# Side-chain swaps in a minibinder against dCTP deaminase

The binder covers a surface near the N-terminus of dCTP deaminase from the TACK group, where a helix bearing lysines and aliphatic side chains lies beside a short strand and a partly acidic loop. The binder itself has 67 residues in three helices.

Target sequence: MILSKPDILKLIKEGLLKIDPISDDTIRENGLDLRLGRGVGRLKNLSDRVFEPNYSRVEDFYVIEDVESFILNPCEVVLIHTLEYIELPNDIVGLINLRSSYARIGLSLPPTIVDAGFKGELTLQIRGGSYPIKLTVGERMIHLILVKASSPTMEYSGKYIGQRGITLPRFSK

Starting binder sequence: NSEPFFTEAYKALSSAKSDPEFARVVEDFRARAQRFYEEARARGDEDGMRSYANAMRFFDDFLALLQ

Predicted starting complex, target first:
């Protein structure tokens, strides 16, 4: 079941959903609007290198910047993160979308799921559209839909690391 | 800028130890939001008016939930 504002407010009152910082426009009728954080992960121009998920050093392929704003070039792929730190209950899953205004100007974000019990700032991928677009820290770009799982996650342990800023992708080895 | 106000409100709500205390904190911050709204209106601050009107609605939604 998708949570509406009364469900979200009840979780906040019960201390089961944490959002920090929160603003007057964070809580929406059917989810949370989250804002752009300061971190940007850009891909290095390494045309002579092949990325191998299980063998490459991920850090070698990214530049992490701390900015007030940045230009997202046409078709460029970057990592961003949310300004807000969140904690989800172990029976609440998140679905990430762009707010419709940002999607309509040609930005895209791949389907992204936030596991129940997640704690941290979200790291997300976005792709540019047809024109250079300036994005500024604090813009309400992200819409998080909250979904009640039929059962609490069996692997939830409270051992999730409270990630902040840009968290680079990790491949199991 | 109403973000410091919301930060203070959220901290106070998180510290409430009972439903009556929670309701009283909500009512206090709702009254403060109304005062800040009237001050913003008096000085023609459109952004402040919108922000504190949203704050009042947020606290009214909490009060309705407690019914």
């Amino acid at each position: 079941m998708i949570l509406s504002k009364p469900d979200i407010l009840k979780l906040i009152k019960e201390g089961l959903l944490k959002i920090d910082p929160i603003s007057d426009d964070t809580i929406r009728e059917n989810g949370l609007d989250l804002r752009l954080g300061r971190g940007v992960g850009r891909l290095k121009n390494l045309s002579d290198r092949v990325f191998e998920p299980n063998y490459s050093r991920v850090e070698d392929f990214y530049v992490i910047e701390d900015v007030e704003s940045f230009i997202l070039n046409p078709c460029e792929v970057v990592l961003i993160h949310t300004l807000e730190y969140i904690e989800l209950p172990n029976d609440i899953v998140g679905l990430i979308n762009l707010r419709s205004s940002y999607a309509r100007i040609g930005l895209s974000l791949p389907p992204t799921i936030v596991d129940a019990g997640f704690k941290g700032e979200l790291t997300l991928q976005i792709r540019g559209g047809s024109y250079p677009i300036k994005l500024t820290v604090g813009e309400r770009m992200i819409h998080l839909i909250l979904v009640k799982a039929s059962s609490p996650t069996m692997e939830y342990s409270g051992k999730y690391i409270g990630q902040r800023g840009i968290t680079l992708p990790r491949f199991s080895k | 800028n109403s973000e410091p106000f919301f930060t203070e409100a959220y901290k106070a709500l998180s510290s409430a130890k009972s439903d009556p205390e929670f309701a009283r904190v909500v009512e206090d911050f709702r009254a403060r939001a109304q005062r800040f709204y009237e001050e913003a209106r008096a000085r023609g601050d459109e952004d402040g008016m919108r922000s504190y009107a949203n704050a009042m609605r947020f606290f009214d939604d909490f009060l309705a939930l407690l019914q």

Each trial makes one swap in the incumbent, the best design so far. All structures and binding effects are computed estimates that only experiments could confirm.

## 1. A55->G

Binder A55, in helix 3, has no lasting contact with the target. With A55->G on the binder, predicted binding is up against the starting design. Glycine makes no lasting contact either, but binder E3 now packs against target P21, and binder S51 hydrogen-bonds to target D24. The benefit may be indirect, through a shift in how the helices sit. G55 is carried forward.

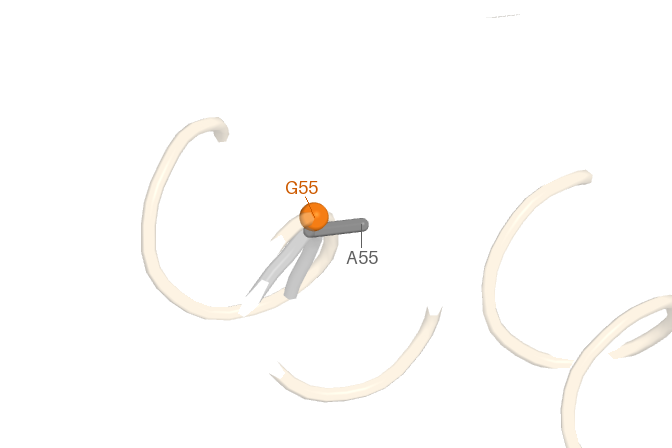
A55->G, with the old side chain gray and the new one orange; target residues, blue in close-ups, are too distant to be drawn here. Here and below, any dashes link polar atoms that lie close in one sampled model; only those that persist from model to model count as bonds in the text.

## 2. F6->Y

Binder F6, in helix 1, lies against target I22, S23 and D24. When F6->Y is introduced, the modelled complex is about as tight as before. Tyrosine covers the same loop residues, suggesting that the ring does the work and the hydroxyl adds little. The incumbent keeps F6.

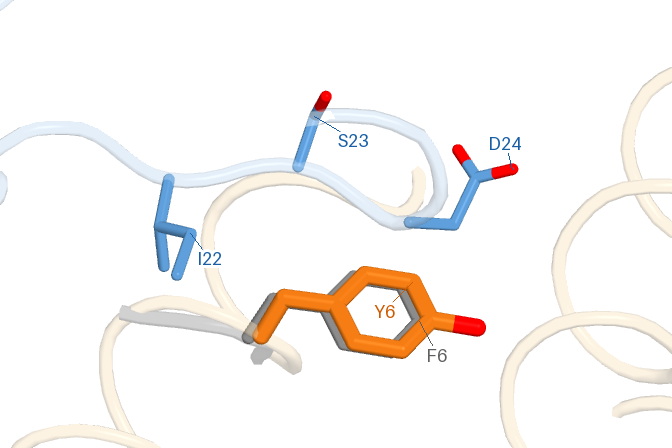
F6->Y beside target I22, S23 and D24.

## 3. Y10->D

Binder Y10, in helix 1, contacts target I12, K18 and I22 and hydrogen-bonds to the target backbone at L17, K18 and I19. When Y10->D is modelled, the complex is greatly destabilized, and the variant cannot be placed reliably. Aspartate probably lacks both the reach and the nonpolar surface that this site calls for. Y10 stays.

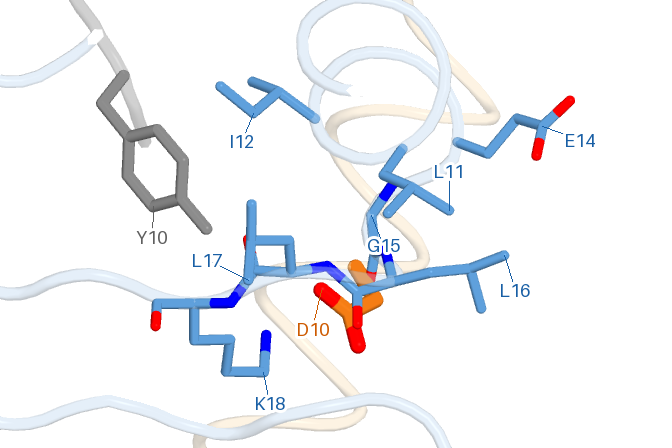
Y10->D laid onto the earlier design's pose, near target I12, L17 and K18.

## 4. T7->L

Binder T7, in helix 1, only grazes target D20, P21 and I22. With T7->L, the binder is predicted to bind more weakly than the incumbent. Leucine packs against target P21, while binder E3 loses that contact and binder F6 loses target I22 and S23. The larger side chain may displace its neighbours, at a cost that new packing by binder Y10 and F58 does not repay. T7 is retained.

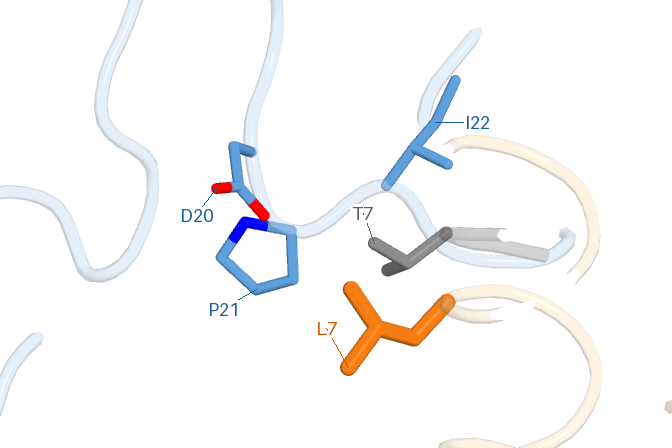
T7->L beside target D20, P21 and I22.

## 5. F6->P

This swap replaces the binder ring that rests on target I22, S23 and D24 with proline. The F6->P variant is predicted to be a much weaker binder than the incumbent, and no dependable bound arrangement emerges. Proline removes the aromatic surface and lacks a backbone NH, so it may harm both the packing and helix 1. The swap is dropped.

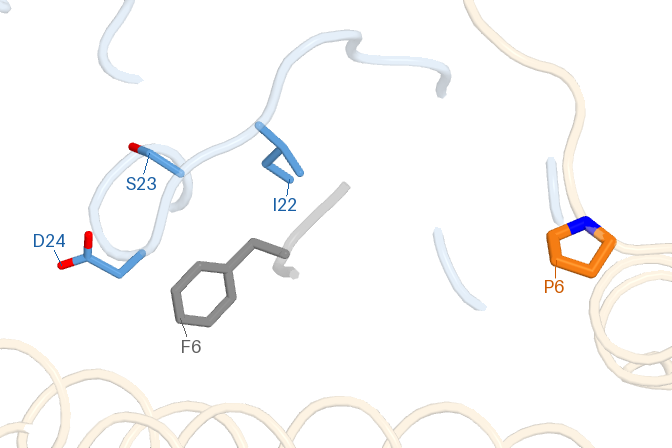
F6->P laid onto the earlier design's pose, with target I22, S23 and D24.

## 6. E3->Q

Binder E3, early in helix 1, packs against target P21 and forms a salt bridge with target R35. Against the incumbent, the E3->Q variant wins on predicted affinity. Glutamine hydrogen-bonds to R35 and to the backbone of target I22. Its amide can donate hydrogen bonds as well as accept them, which glutamate cannot, and this plausibly explains the gain, although contacts of binder F6, Y10 and D61 also shift. Q3 joins G55 in the incumbent.

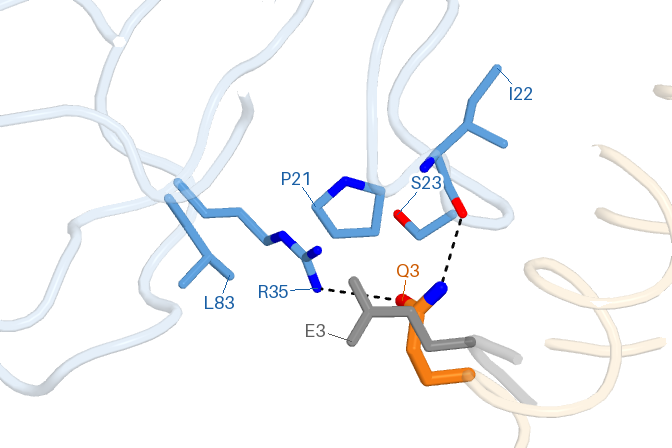
E3->Q among target P21, I22, S23, R35 and L83.

## 7. F6->L

Binder F6 now rests on target S23 and D24. With F6->L on the binder, computed binding is down against the incumbent. Leucine touches the same residues, while binder Q3 gains a hydrogen bond to target S23 and binder D61 stops packing against target K5. A branched side chain probably covers the loop less well than a flat ring. F6 stays.

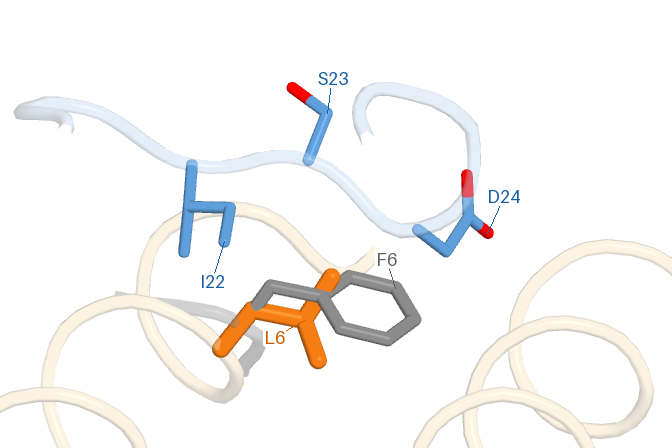
F6->L beside target I22, S23 and D24.

## 8. S51->Y

Binder S51, in helix 3, hydrogen-bonds to target D24. When S51->Y is introduced, the predicted complex is far weaker. Tyrosine packs against D24 without that bond, and binder Q3 loses its hold on the backbone of target I22. The ring likely carries the hydroxyl too far out and crowds the loop. The incumbent is unchanged.

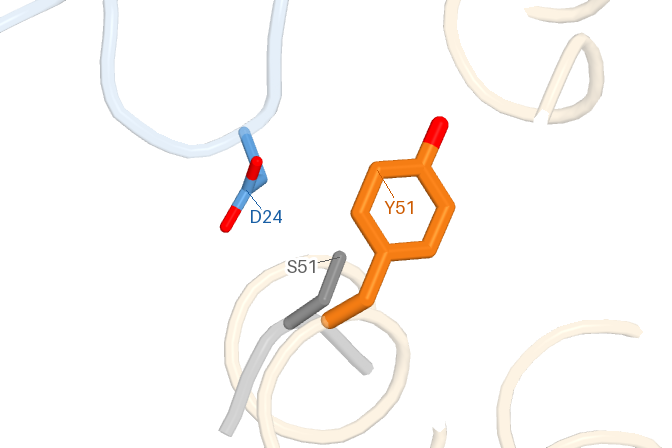
S51->Y next to target D24.

## 9. F6->A

This swap cuts binder F6, which covers target S23 and D24, back to a methyl group. When F6->A is modelled, the complex is strongly destabilized and has no well-defined geometry. Alanine suits helices, so lost packing is a likelier cause than a disturbed backbone. The swap is not kept.

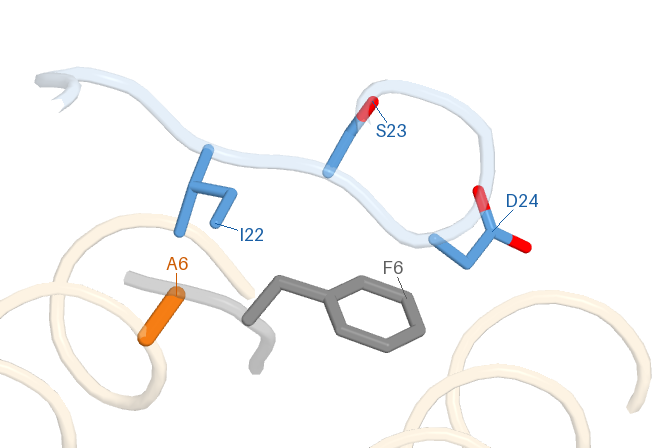
F6->A with target I22, S23 and D24.

## 10. Y10->E

In the incumbent, binder Y10 contacts target I19 and I22 and hydrogen-bonds to the I19 backbone. With Y10->E, the binder is expected to bind far more weakly. Glutamate still reaches I22 but loses I19, while binder Q3 gains a hydrogen bond to target S23. As with aspartate, a carboxylate seems poorly suited to a site lined by isoleucines and backbone. Y10 remains.

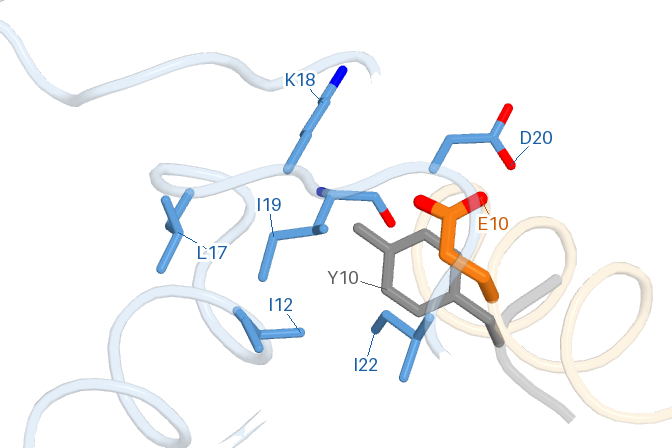
Y10->E near target I12, L17, K18, I19, D20 and I22.

## 11. S51->H

Histidine replaces the binder serine that hydrogen-bonds to target D24. The S51->H variant is computed to be a much weaker binder than the incumbent. Histidine only brushes D24, binder Q3 loses its backbone bond to target I22, and binder F6 leaves target S23. Together with the tyrosine result, this suggests there is little room for a ring here. S51 is kept.

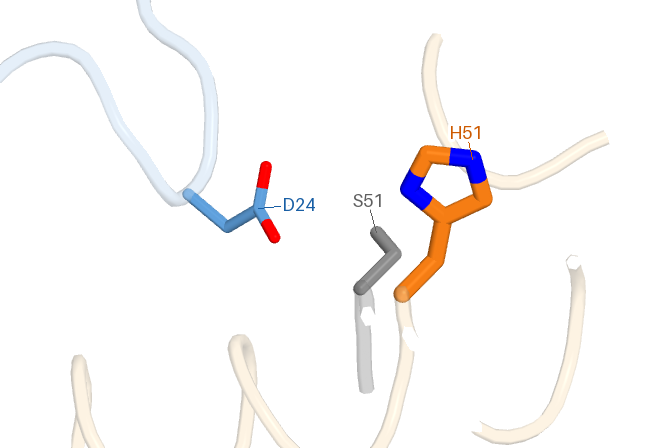
S51->H next to target D24.

## 12. Q3->S

Binder Q3 hydrogen-bonds to target R35 and the backbone of target I22. Against the incumbent, the Q3->S variant loses heavily on predicted affinity. Serine holds no persistent contact, and binder D61 no longer packs against target K5. Although polar, serine is apparently too short to span the gap. Q3 stays.

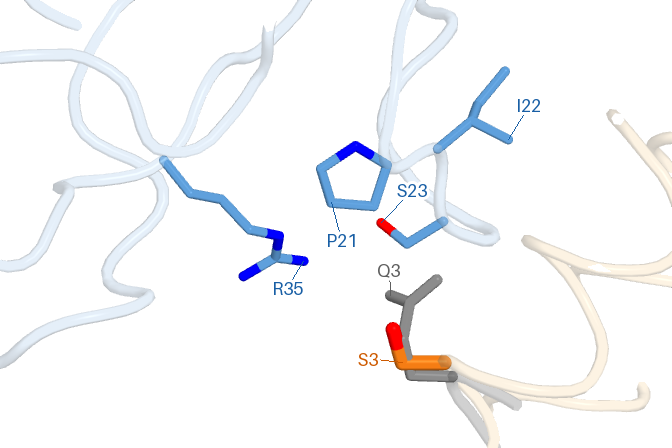
Q3->S with target P21, I22, S23 and R35.

## 13. D61->V

Binder D61, in helix 3, packs against target K5 and forms a salt bridge with it. With D61->V on the binder, predicted binding is sharply down, and the variant's position on the target is uncertain. Valine cannot pair with the lysine's charge and is also a poor helix former; either could contribute. The incumbent keeps D61.

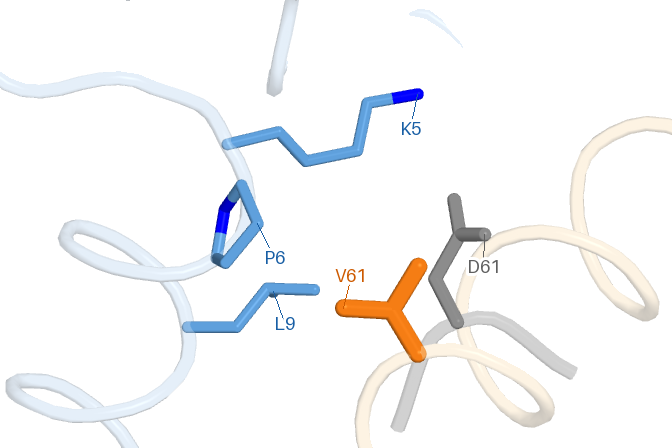
D61->V beside target K5, P6 and L9.

## 14. D19->L

Binder D19, in helix 2, forms a salt bridge with target K13. When D19->L is introduced, the modelled complex is much weaker. Leucine scarcely reaches K13, although binder L65 begins to pack against that lysine. The added nonpolar contact appears to be a poor substitute for the charge pair. D19 is retained.

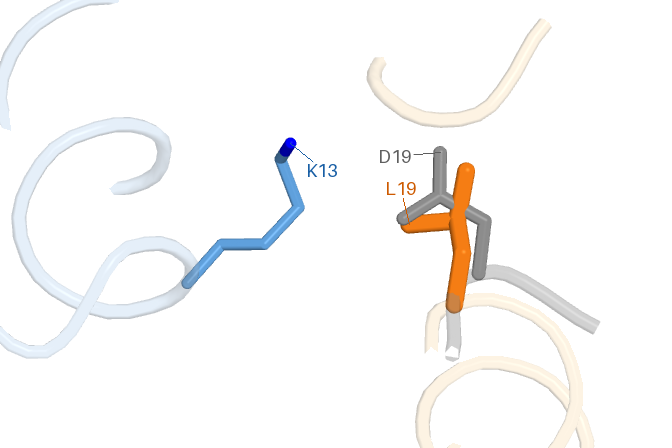
D19->L next to target K13.

## 15. F58->N

Binder F58, in helix 3, rests against target L9. When F58->N is modelled, the complex is greatly stabilized. Asparagine hydrogen-bonds to target K5 and the backbone of target D24, linking the target's helix and loop. Binder Q3 gains packing and a hydrogen bond at target S23, while binder F6 loses S23 and binder Y10 loses target I19. The small amide probably satisfies polar groups that the phenyl ring could not. N58 joins Q3 and G55 in the incumbent.

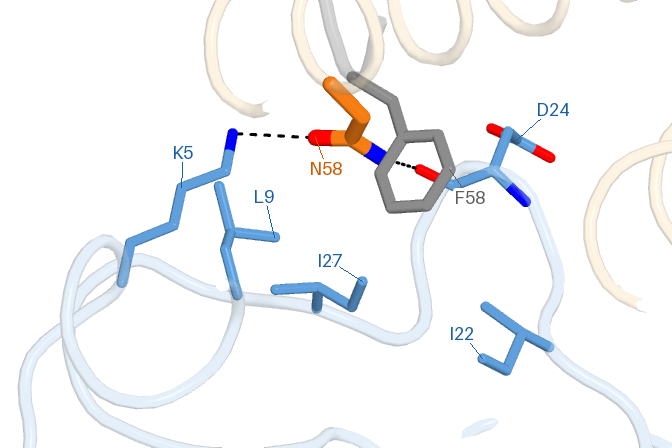
F58->N among target K5, L9, I22, D24 and I27.

## 16. S2->F

Binder S2, at the start of helix 1, has only marginal contact with target D24. With S2->F, the binder is predicted to bind about as strongly as the incumbent. The ring finds no stable partner, while binder Y10 gains target I27 and binder Q3 loses its hydrogen bond to target S23. The position seems peripheral to the interface, and S2 stays.

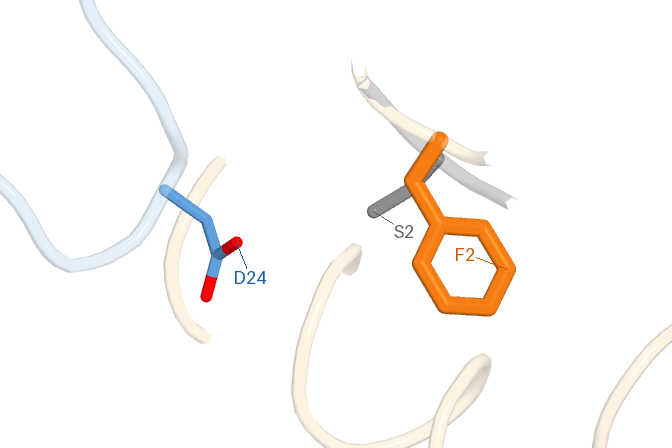
S2->F near target D24.

## 17. D61->M

Methionine replaces the binder aspartate paired with target K5. The D61->M variant is predicted to be a far weaker binder than the incumbent. Methionine spreads across target K5, P6 and L9, but the salt bridge is gone and binder N58 loses its backbone bond to target D24. Because methionine suits helices, the missing charge is the likeliest cause shared with valine. D61 remains.

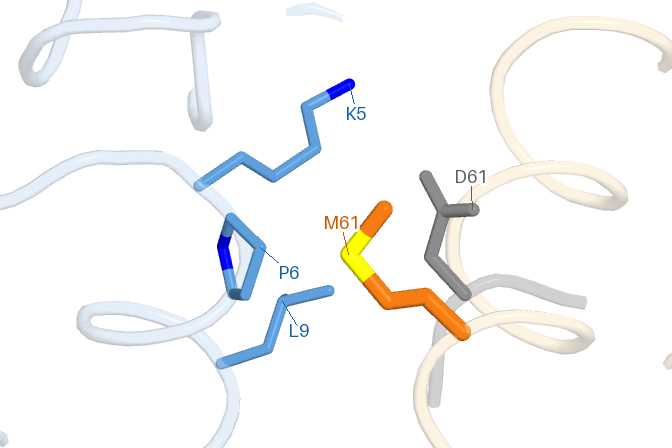
D61->M beside target K5, P6 and L9.

## 18. F62->Y

Binder F62, in helix 3, sits against target L9 and I12. Against the incumbent, the F62->Y variant loses by a wide margin on computed affinity. Tyrosine still packs against L9 and hydrogen-bonds to its backbone, but leaves I12, and binder Q3 loses its bond to target S23. Fitting a hydroxyl into this nonpolar patch may cost more than the new bond returns. F62 is kept.

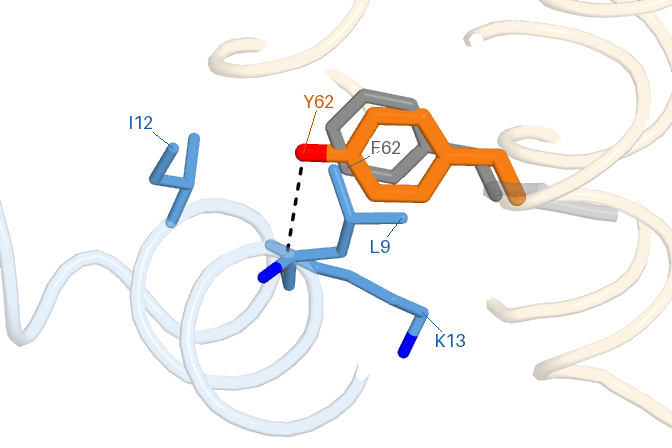
F62->Y with target L9, I12 and K13.

## 19. F6->W

Binder F6 contacts target D24 in the incumbent. With F6->W on the binder, predicted binding is essentially flat. Tryptophan covers target S23 as well as D24, consistent with a site that wants an aromatic face but gains little from a larger one. The incumbent stands.

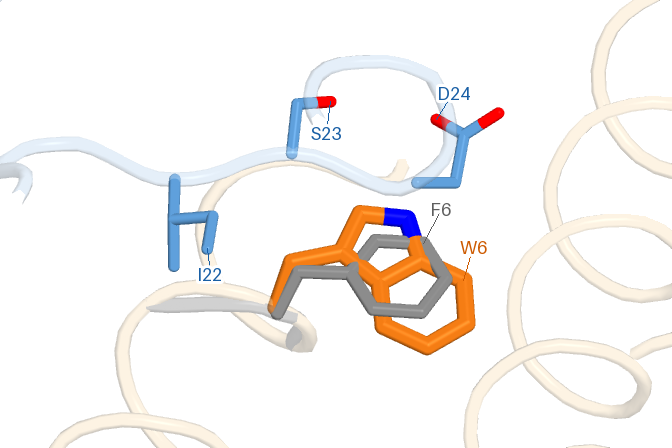
F6->W beside target I22, S23 and D24.

## The best design and what the target favors

The best design carries E3->Q, A55->G and F58->N. It is predicted to bind far better than the start, and its interface is modelled with confidence.

Final binder sequence: NSQPFFTEAYKALSSAKSDPEFARVVEDFRARAQRFYEEARARGDEDGMRSYANGMRNFDDFLALLQ

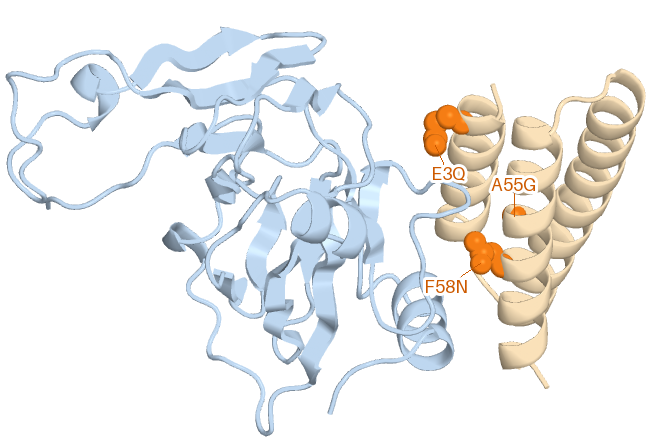
The whole final complex, with the target pale blue, the binder pale orange and the side chains that differ from the start as orange spheres.

Along the target's loop, the predictions favor neutral polar side chains of suitable length. Binder Q3 reaches target S23 and the I22 backbone, binder S51 and N54 hydrogen-bond to target D24, and binder N58 links the D24 backbone to target K5. They also favor an aromatic ring at binder position 6, where F, Y and W are comparable, and tyrosine over acidic residues at position 10, against target I22. Glycine at binder position 55 appears to help indirectly.

Along the target's helix, the predictions favor acidic residues at binder positions 19 and 61, paired with target K13 and K5 respectively, and phenylalanine at position 62 against target L9 and I12. Binder F22, L65 and L66 add packing here but, like N54, are not varied.

The binder changes to avoid, on these predictions, are nonpolar replacements for the salt bridges to the lysines, loss of the ring at 6 or 10, a short side chain at 3, added bulk at 7 or 51, and a hydroxyl on the ring at 62.